# Designing a minibinder for an Activator of Hsp90 ATPase homologue

The target is an Activator of Hsp90 ATPase homologue 1/2-like C-terminal domain-containing protein from Micrococcaceae.

Target sequence: MTEVSKELIDNGLVISASFKAPRELVFRAHSESDLISQWWGPEGFPVNNSTMDFRVGGEWLYSMRSDESGEEFWSKAVYHEIVVPEKIVWTDAFCDAEGNVNTDMPQGKATVTFTEADGVTTARTEIHYPDNAQRDTVVQMGMLEGMTMTLNQLEGLLAKLQG

Starting binder: SDDDEKEKKRILDIMPEIIEIYYLYFNGKNEKALKVVDRLIKKYKDESDDDEVKEQYDKLEEGYENGDLDEIMETLSKLSTIFQKKLQ

This is the structural model for those sequences.
């Protein structure tokens, strides 16, 4: 189980985890539809649909489906910057199955950076919201707990890919 | 300790259900959200020795019985905060 660092910042949050894996592999795990689908959904709430156009201006349209209820929830990432293999910037929003954004829900702009030292890659994700109230809403929705669960799942995937 | 690890495991089992309630509520699926709230109360209300957690489950049950979604969501927010502290 990886150690996950979490910090609240003005209008945002930072979450970081370190993995015994090459930076290029950790980047692939964020950028390939079949890989990200294996870890992005927390246990009990896995990714069910995934269509990814991984390029600047491209979109990742995906859903997570509750194991308990069968309810399916859609989200869309829009990519703003990609520097392979060190940085991804995207806006994430809740949406319907057609990708129509739900403007009543918080939208975050995320930057993940990947740095490698001594065979360990640190993924640092910084997310900004329009204000602290919207940041607090996603924290209340369990975002930090969900991200912690998924980062532990990513550790498991990375170990499997290297075994 | 064994008690601390058991409680953390319980909390990790609970958090996905709280997340689902938020997703259902914010997507306008109130009746389904209430079903998950009812299941959460029935499954976990009597499993905690923590007085603060017990108080929140009592408030959650009152909100559920009154159909008071605002009270339910406020109480779930407080529960999530308590659980986050216990996982640290």
């Amino acid at each position: 189980m990886t150690e996950v660092s979490k910090e609240l910042i003005d209008n945002g949050l930072v979450i970081s985890a370190s993995f015994k894996a090459p930076r290029e592999l950790v980047f692939r795990a964020h950028s390939e539809s079949d890989l990200i689908s294996q870890w992005w959904g927390p246990e009990g709430f896995p990714v069910n649909n995934s269509t990814m156009d991984f390029r600047v201006g491209g979109e990742w349209l995906y859903s997570m489906r509750s194991d308990e209820s069968g309810e399916e929830f859609w989200s869309k990432a829009v990519y703003h910057e990609i520097v392979v293999p060190e940085k991804i910037v995207w806006t994430d929003a809740f949406c319907d199955a057609e990708g129509n954004v739900n403007t009543d829900m918080p939208q975050g702009k995320a930057t993940v950076t990947f740095t490698e030292a001594d065979g360990v890659t640190t993924a640092r994700t910084e997310i900004h919201y329009p204000d602290n109230a919207q940041r607090d809403t996603v924290v209340q929705m369990g975002m930090l707990e969900g991200m912690t669960m998924t980062l532990n799942q990513l550790e498991g995937l990375l170990a499997k890919l290297q075994g | 300790s064994d008690d601390d690890e058991k409680e953390k495991k319980r909390i990790l089992d609970i958090m996905p259900e709280i997340i689902e309630i938020y997703y259902l509520y914010f997507n306008g699926k109130n009746e389904k959200a209430l079903k998950v709230v009812d299941r959460l109360i029935k499954k976990y209300k009597d499993e905690s020795d923590d007085d603060e957690v017990k108080e929140q489950y009592d408030k959650l049950e009152e909100g559920y019985e009154n159909g008071d979604l605002d009270e339910i969501m406020e109480t779930l927010s407080k529960l999530s905060t308590i659980f986050q502290k216990k996982l640290q």

All structures and binding outcomes here are computer predictions, not laboratory measurements.

## The end of the binder's first helix

Does F26A+S80A increase binding, decrease it or leave it unchanged? The binder's Phe26 touches target Met105, Thr137 and Met141, while its Ser80 grazes Gln140. Predicted binding is essentially unchanged, so the starting design remains the running best. Ala26 touches Phe94 and Met105, and its backbone hydrogen-bonds to Asn102, perhaps offsetting the lost ring. Ala80 makes no lasting contact.

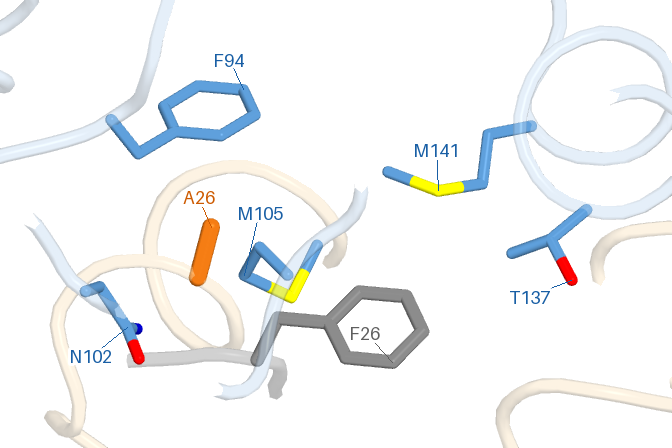
F26A near target Phe94, Asn102, Met105, Thr137 and Met141, with the old side chain gray, the new one orange and target residues blue. Each close-up shows one of several predicted models, with close polar atoms joined by dashes; the text counts only contacts that most of the models share.

Would F26Y+K29A hurt the binder's grip? Besides Phe26, this replaces Lys29, a loop residue salt-bridged to target Glu71. No, predicted binding holds steady, and the running best stays. Tyr26 keeps the same three partners, while Ala29 loses the bridge, which appears dispensable.

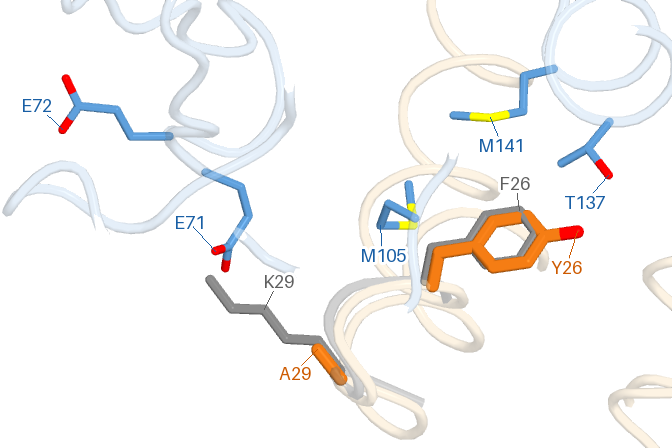
F26Y+K29A near target Glu71, Met105, Thr137 and Met141.

## The middle of the first helix and its neighbors

Does E20W+Y23F cost us any binding? Binder Glu20 hydrogen-bonds to target Ser66 and Ser69, and Tyr23 nestles among Phe45, Met64, Phe73 and Phe94. Yes, predicted binding drops, and the mutant is set aside. It has no reliable modelled placement to inspect, though tryptophan may be too bulky beside the serines.

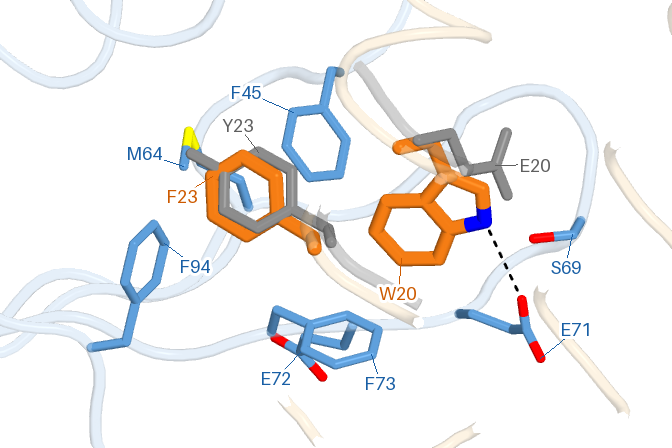
E20W+Y23F near target Phe45, Met64, Ser69, Phe73 and Phe94.

Does E20K+R39K weaken binding? This replaces the serine-bonding Glu20 and Arg39, which reaches from the binder's second helix to form a salt bridge with target Glu68. Yes, it is predicted to, so neither replacement is kept. The binding geometry is uncertain, but lysine cannot accept glutamate's hydrogen bonds and may bridge less well than arginine.

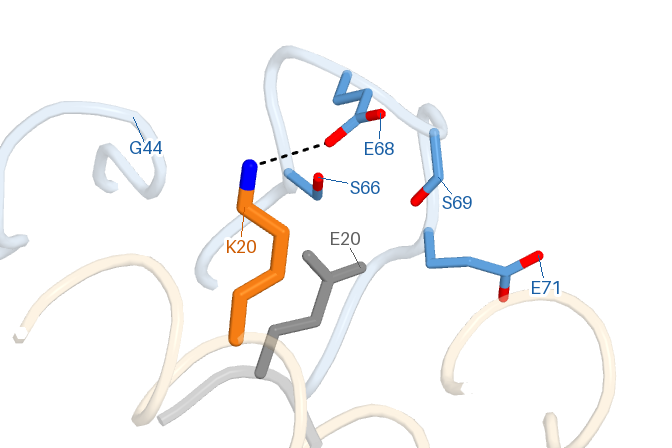
E20K near target Ser66, Glu68, Ser69 and Glu71.

How would you describe the impact of E20T+L24Q? Glu20 holds the two serines, and binder Leu24 lies against target Glu71 and Phe73. Negative, by prediction, and the running best stands. No dependable complex emerges. Threonine is short and a poor helix former, and polar glutamine may suit Phe73 less well than leucine.

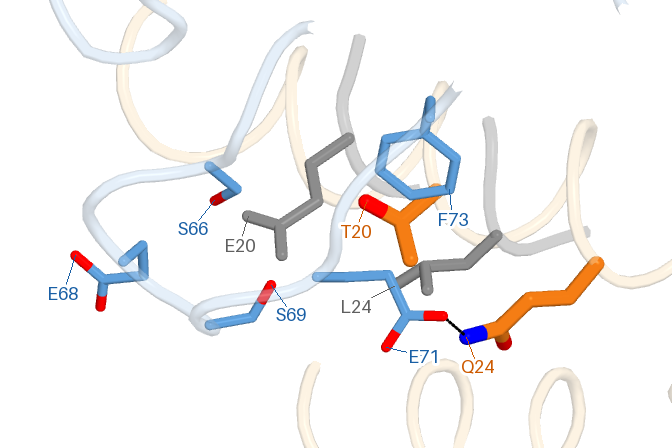
E20T+L24Q near target Ser66, Ser69, Glu71 and Phe73.

Say we engineer I19P+Y22M into the binder: gain, loss or no real change? Ile19 touches target Phe45, while Tyr22 rests on Gln140 and Met141 and hydrogen-bonds to the Gln140 backbone. A predicted loss, and the pair is dropped. The mutant's position on the target is unresolved. Proline probably distorts the helix, and methionine lacks tyrosine's flat ring.

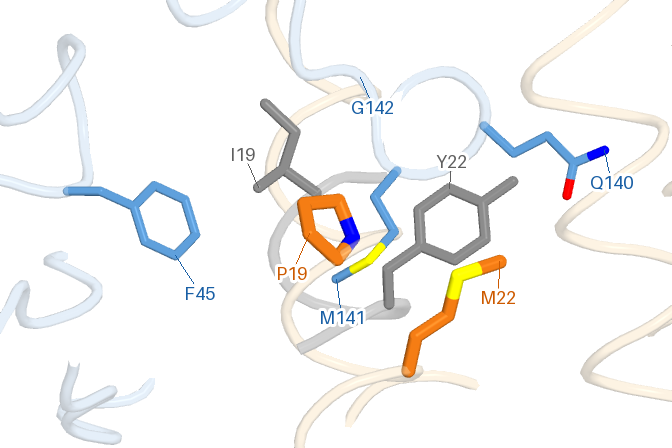
I19P+Y22M near target Phe45, Gln140, Met141 and Gly142.

Does E20L+S77G raise binding, lower it or leave it unchanged? Glu20 bonds to the serines, and Ser77, in the binder's fourth helix, touches target Gln140. Predicted binding is about unchanged, so the running best stays. Leu20 contacts Phe45, Ser66 and Phe73, while Gly77 only skims Gln140. Hydrophobic contact apparently can substitute for Glu20's hydrogen bonds.

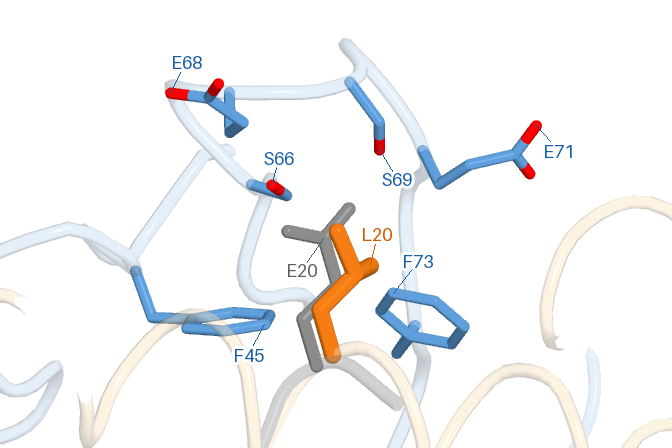
E20L near target Phe45, Ser66, Ser69 and Phe73.

Would L24M+L87S loosen the binder's grip? Leu24 meets target Glu71 and Phe73, and Leu87, in the fourth helix, brushes Glu145. No, binding is expected to hold, and the running best is retained. Met24 keeps both partners, as suits another flexible hydrophobic side chain, and Ser87 stays peripheral. Tyr22's hydrogen bond disappears without evident penalty.

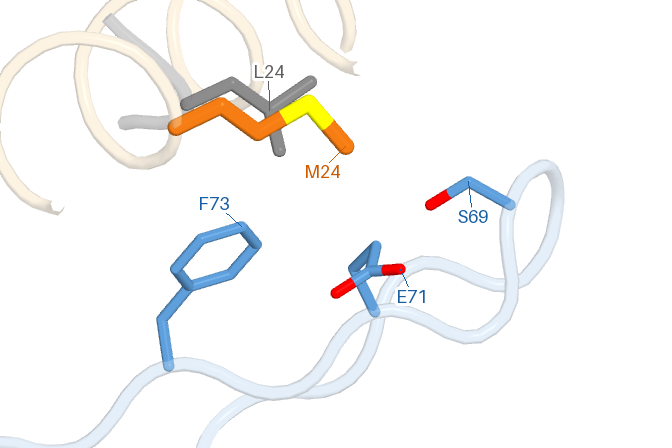
L24M near target Ser69, Glu71 and Phe73.

## Where the first helix meets the target's helices

Does M15A+Y22L cost us anything? Binder Met15 leans on target Glu145, and Tyr22 covers Gln140 and Met141. Yes, predicted binding falls, and the mutant is discarded. Its placement is too uncertain to read contacts from, but a shorter side chain at 15 or the missing ring at 22 could be responsible.

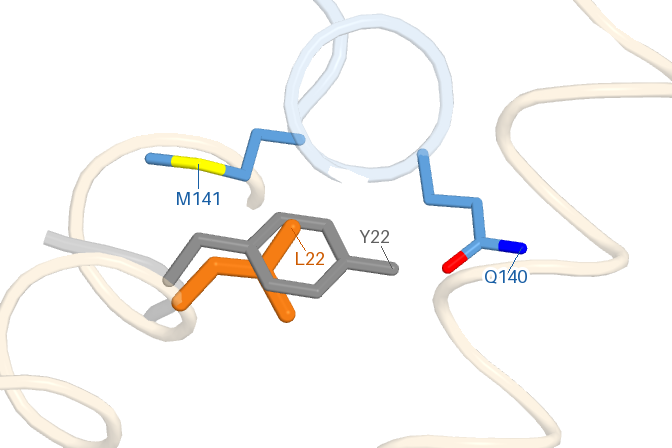
Y22L near target Gln140 and Met141.

Does P16R weaken binding? Pro16, within the binder's first helix, touches target Met149. No, it is predicted to strengthen it, and this mutant becomes the running best. Arg16 keeps the Met149 contact and adds a salt bridge to Glu43, while binder Glu20 now touches Phase45's ring region but also nears the like-charged Glu68. This lone replacement earns the credit, probably through the new charge pair and perhaps a more regular helix.

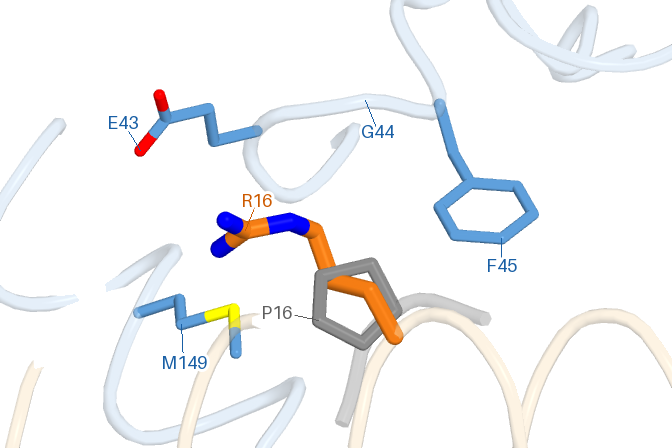
P16R near target Glu43, Phe45 and Met149.

What impact would you expect from M15F+T81L? Met15 touches target Glu145, while Thr81, in the binder's fourth helix, has no stable partner on the target. Positive, by prediction, and both replacements join the running best. Phe15 spans Gly142 and Glu145, and binder Leu12 and Leu87 also settle against Glu145. A ring plausibly fits the space that glycine leaves open. Leu81 stays off the target, though it could help indirectly.

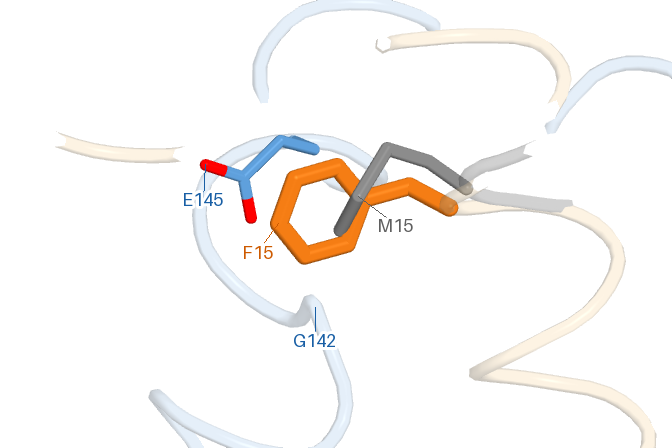
M15F near target Gly142 and Glu145.

Say we add L12Y+Y23L: gain, loss or no real change? In the running best, Leu12 touches target Glu145 and Met149, and Tyr23 meets Met64, Phe73, Phe94 and Met141. A predicted gain, and both are carried forward. Tyr12 additionally reaches Thr148, while Leu23 gives up Met64 but keeps the other three. Wider coverage at 12 or an easier hydrophobic fit at 23 could explain it.

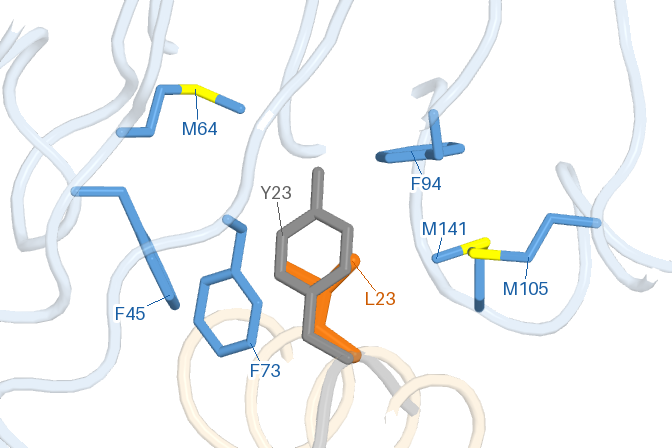
Y23L near target Phe45, Met64, Phe73, Phe94, Met105 and Met141.

## Around the target's Gln140 and Met141

Is binding increased, decreased or unchanged by Y22H+K85E? Binder Tyr22 lies over target Gln140 and Met141, while Lys85, in the fourth helix, makes no persistent contact. Roughly unchanged in the prediction, so the running best stays. His22 retains only Met141, binder Ser77 gains a hydrogen bond to Gln140, and Glu85 stays clear of the target. A smaller aromatic ring seems sufficient at 22.

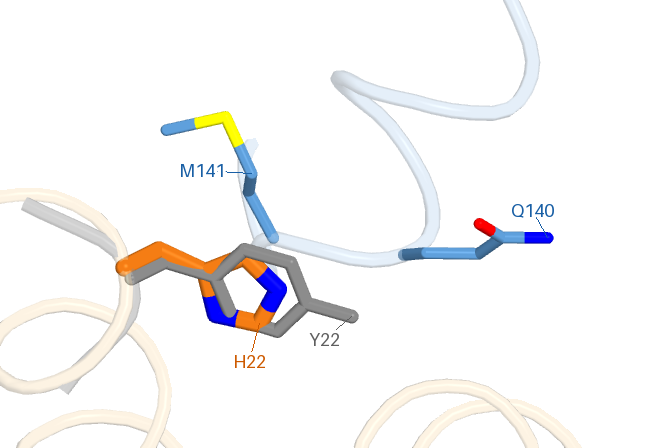
Y22H near target Gln140 and Met141.

Would I19K+F26W hurt the binder's grip? Ile19 now touches target Phe45 and Gly142, and Phe26 touches Met105 and Thr137. Yes, predicted binding weakens, and neither replacement is kept. Trp26 adds Pro106 and Met141, while Lys19 keeps Phe45 but loses Gly142. Placing a charge in this nonpolar spot may outweigh the added contacts, though tryptophan could also crowd its site.

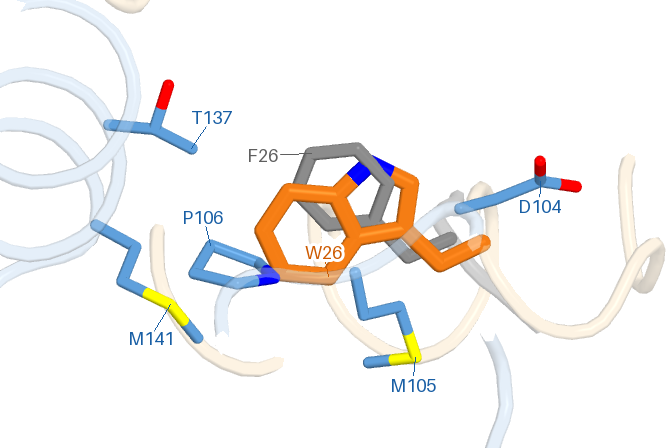
F26W near target Met105, Pro106, Thr137 and Met141.

Does E20M+Y22I cost us binding? Binder Glu20 touches target Phe45 and bonds to both serines, while Tyr22 covers Gln140 and Met141. Yes, the predicted loss is large, and the running best stands. Ile22 keeps only Met141, and the binder's Tyr12 and Ile19 lose Thr148 and Gly142, respectively. Met20 finds the same partners as the tolerated Leu20, so suspicion falls on branched, nonaromatic Ile22, although no mutant isolates it.

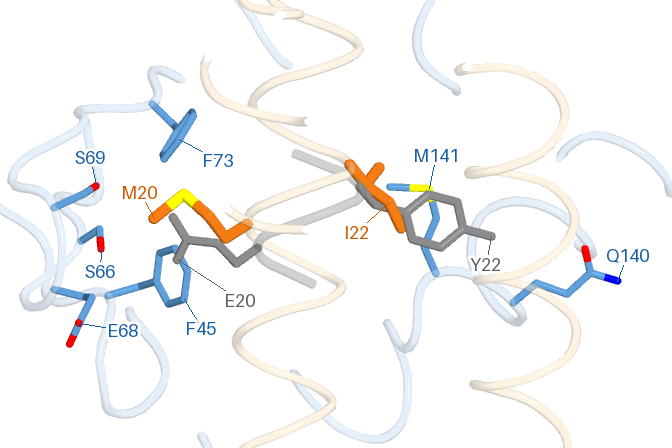
E20M+Y22I near target Phe45, Ser66, Phe73, Gln140 and Met141.

## What this target wants

The best design carries L12Y+M15F+P16R+Y23L+T81L. It is predicted to bind far better than the start, with a confidently modelled interface.

Final binder: SDDDEKEKKRIYDIFREIIEIYLLYFNGKNEKALKVVDRLIKKYKDESDDDEVKEQYDKLEEGYENGDLDEIMETLSKLSLIFQKKLQ

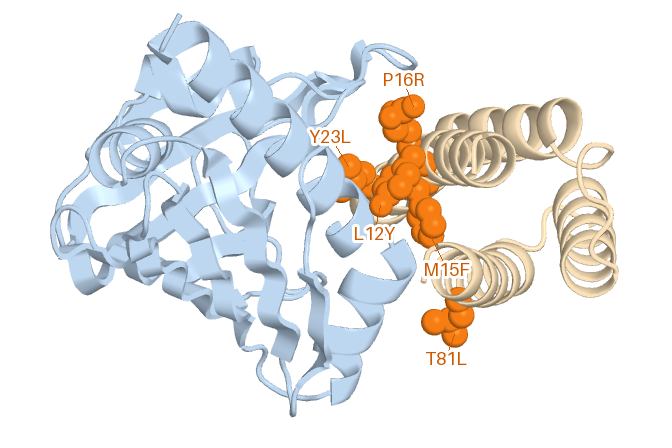
The final complex, with the target pale blue, the binder pale orange and side chains that differ from the start as orange spheres.

The predictions favor an interface carried by the binder's first helix. Aromatic side chains at 12 and 15 cover the target from Gly142 to Met149, and arginine at 16 pairs with Glu43. Hydrophobic residues at 19, 23 and 24 meet target Phe45, Phe73 and Phe94. Position 22 seems to need an aromatic ring against Met141, and position 20 accepts glutamate for the serines or leucine for the nearby phenylalanines.

At the edges, binder Lys32 and Arg39 pair with target Glu71 and Glu68, and Ser80 and Gln84 supply hydrogen bonds. Position 26 tolerates alanine or tyrosine, and Lys29 is expendable.

The predictions disfavor alanine at 15, proline or lysine at 19, tryptophan, lysine or threonine at 20, nonaromatic residues at 22 and glutamine at 24. Each appears only alongside another replacement, so these cautions remain inferences.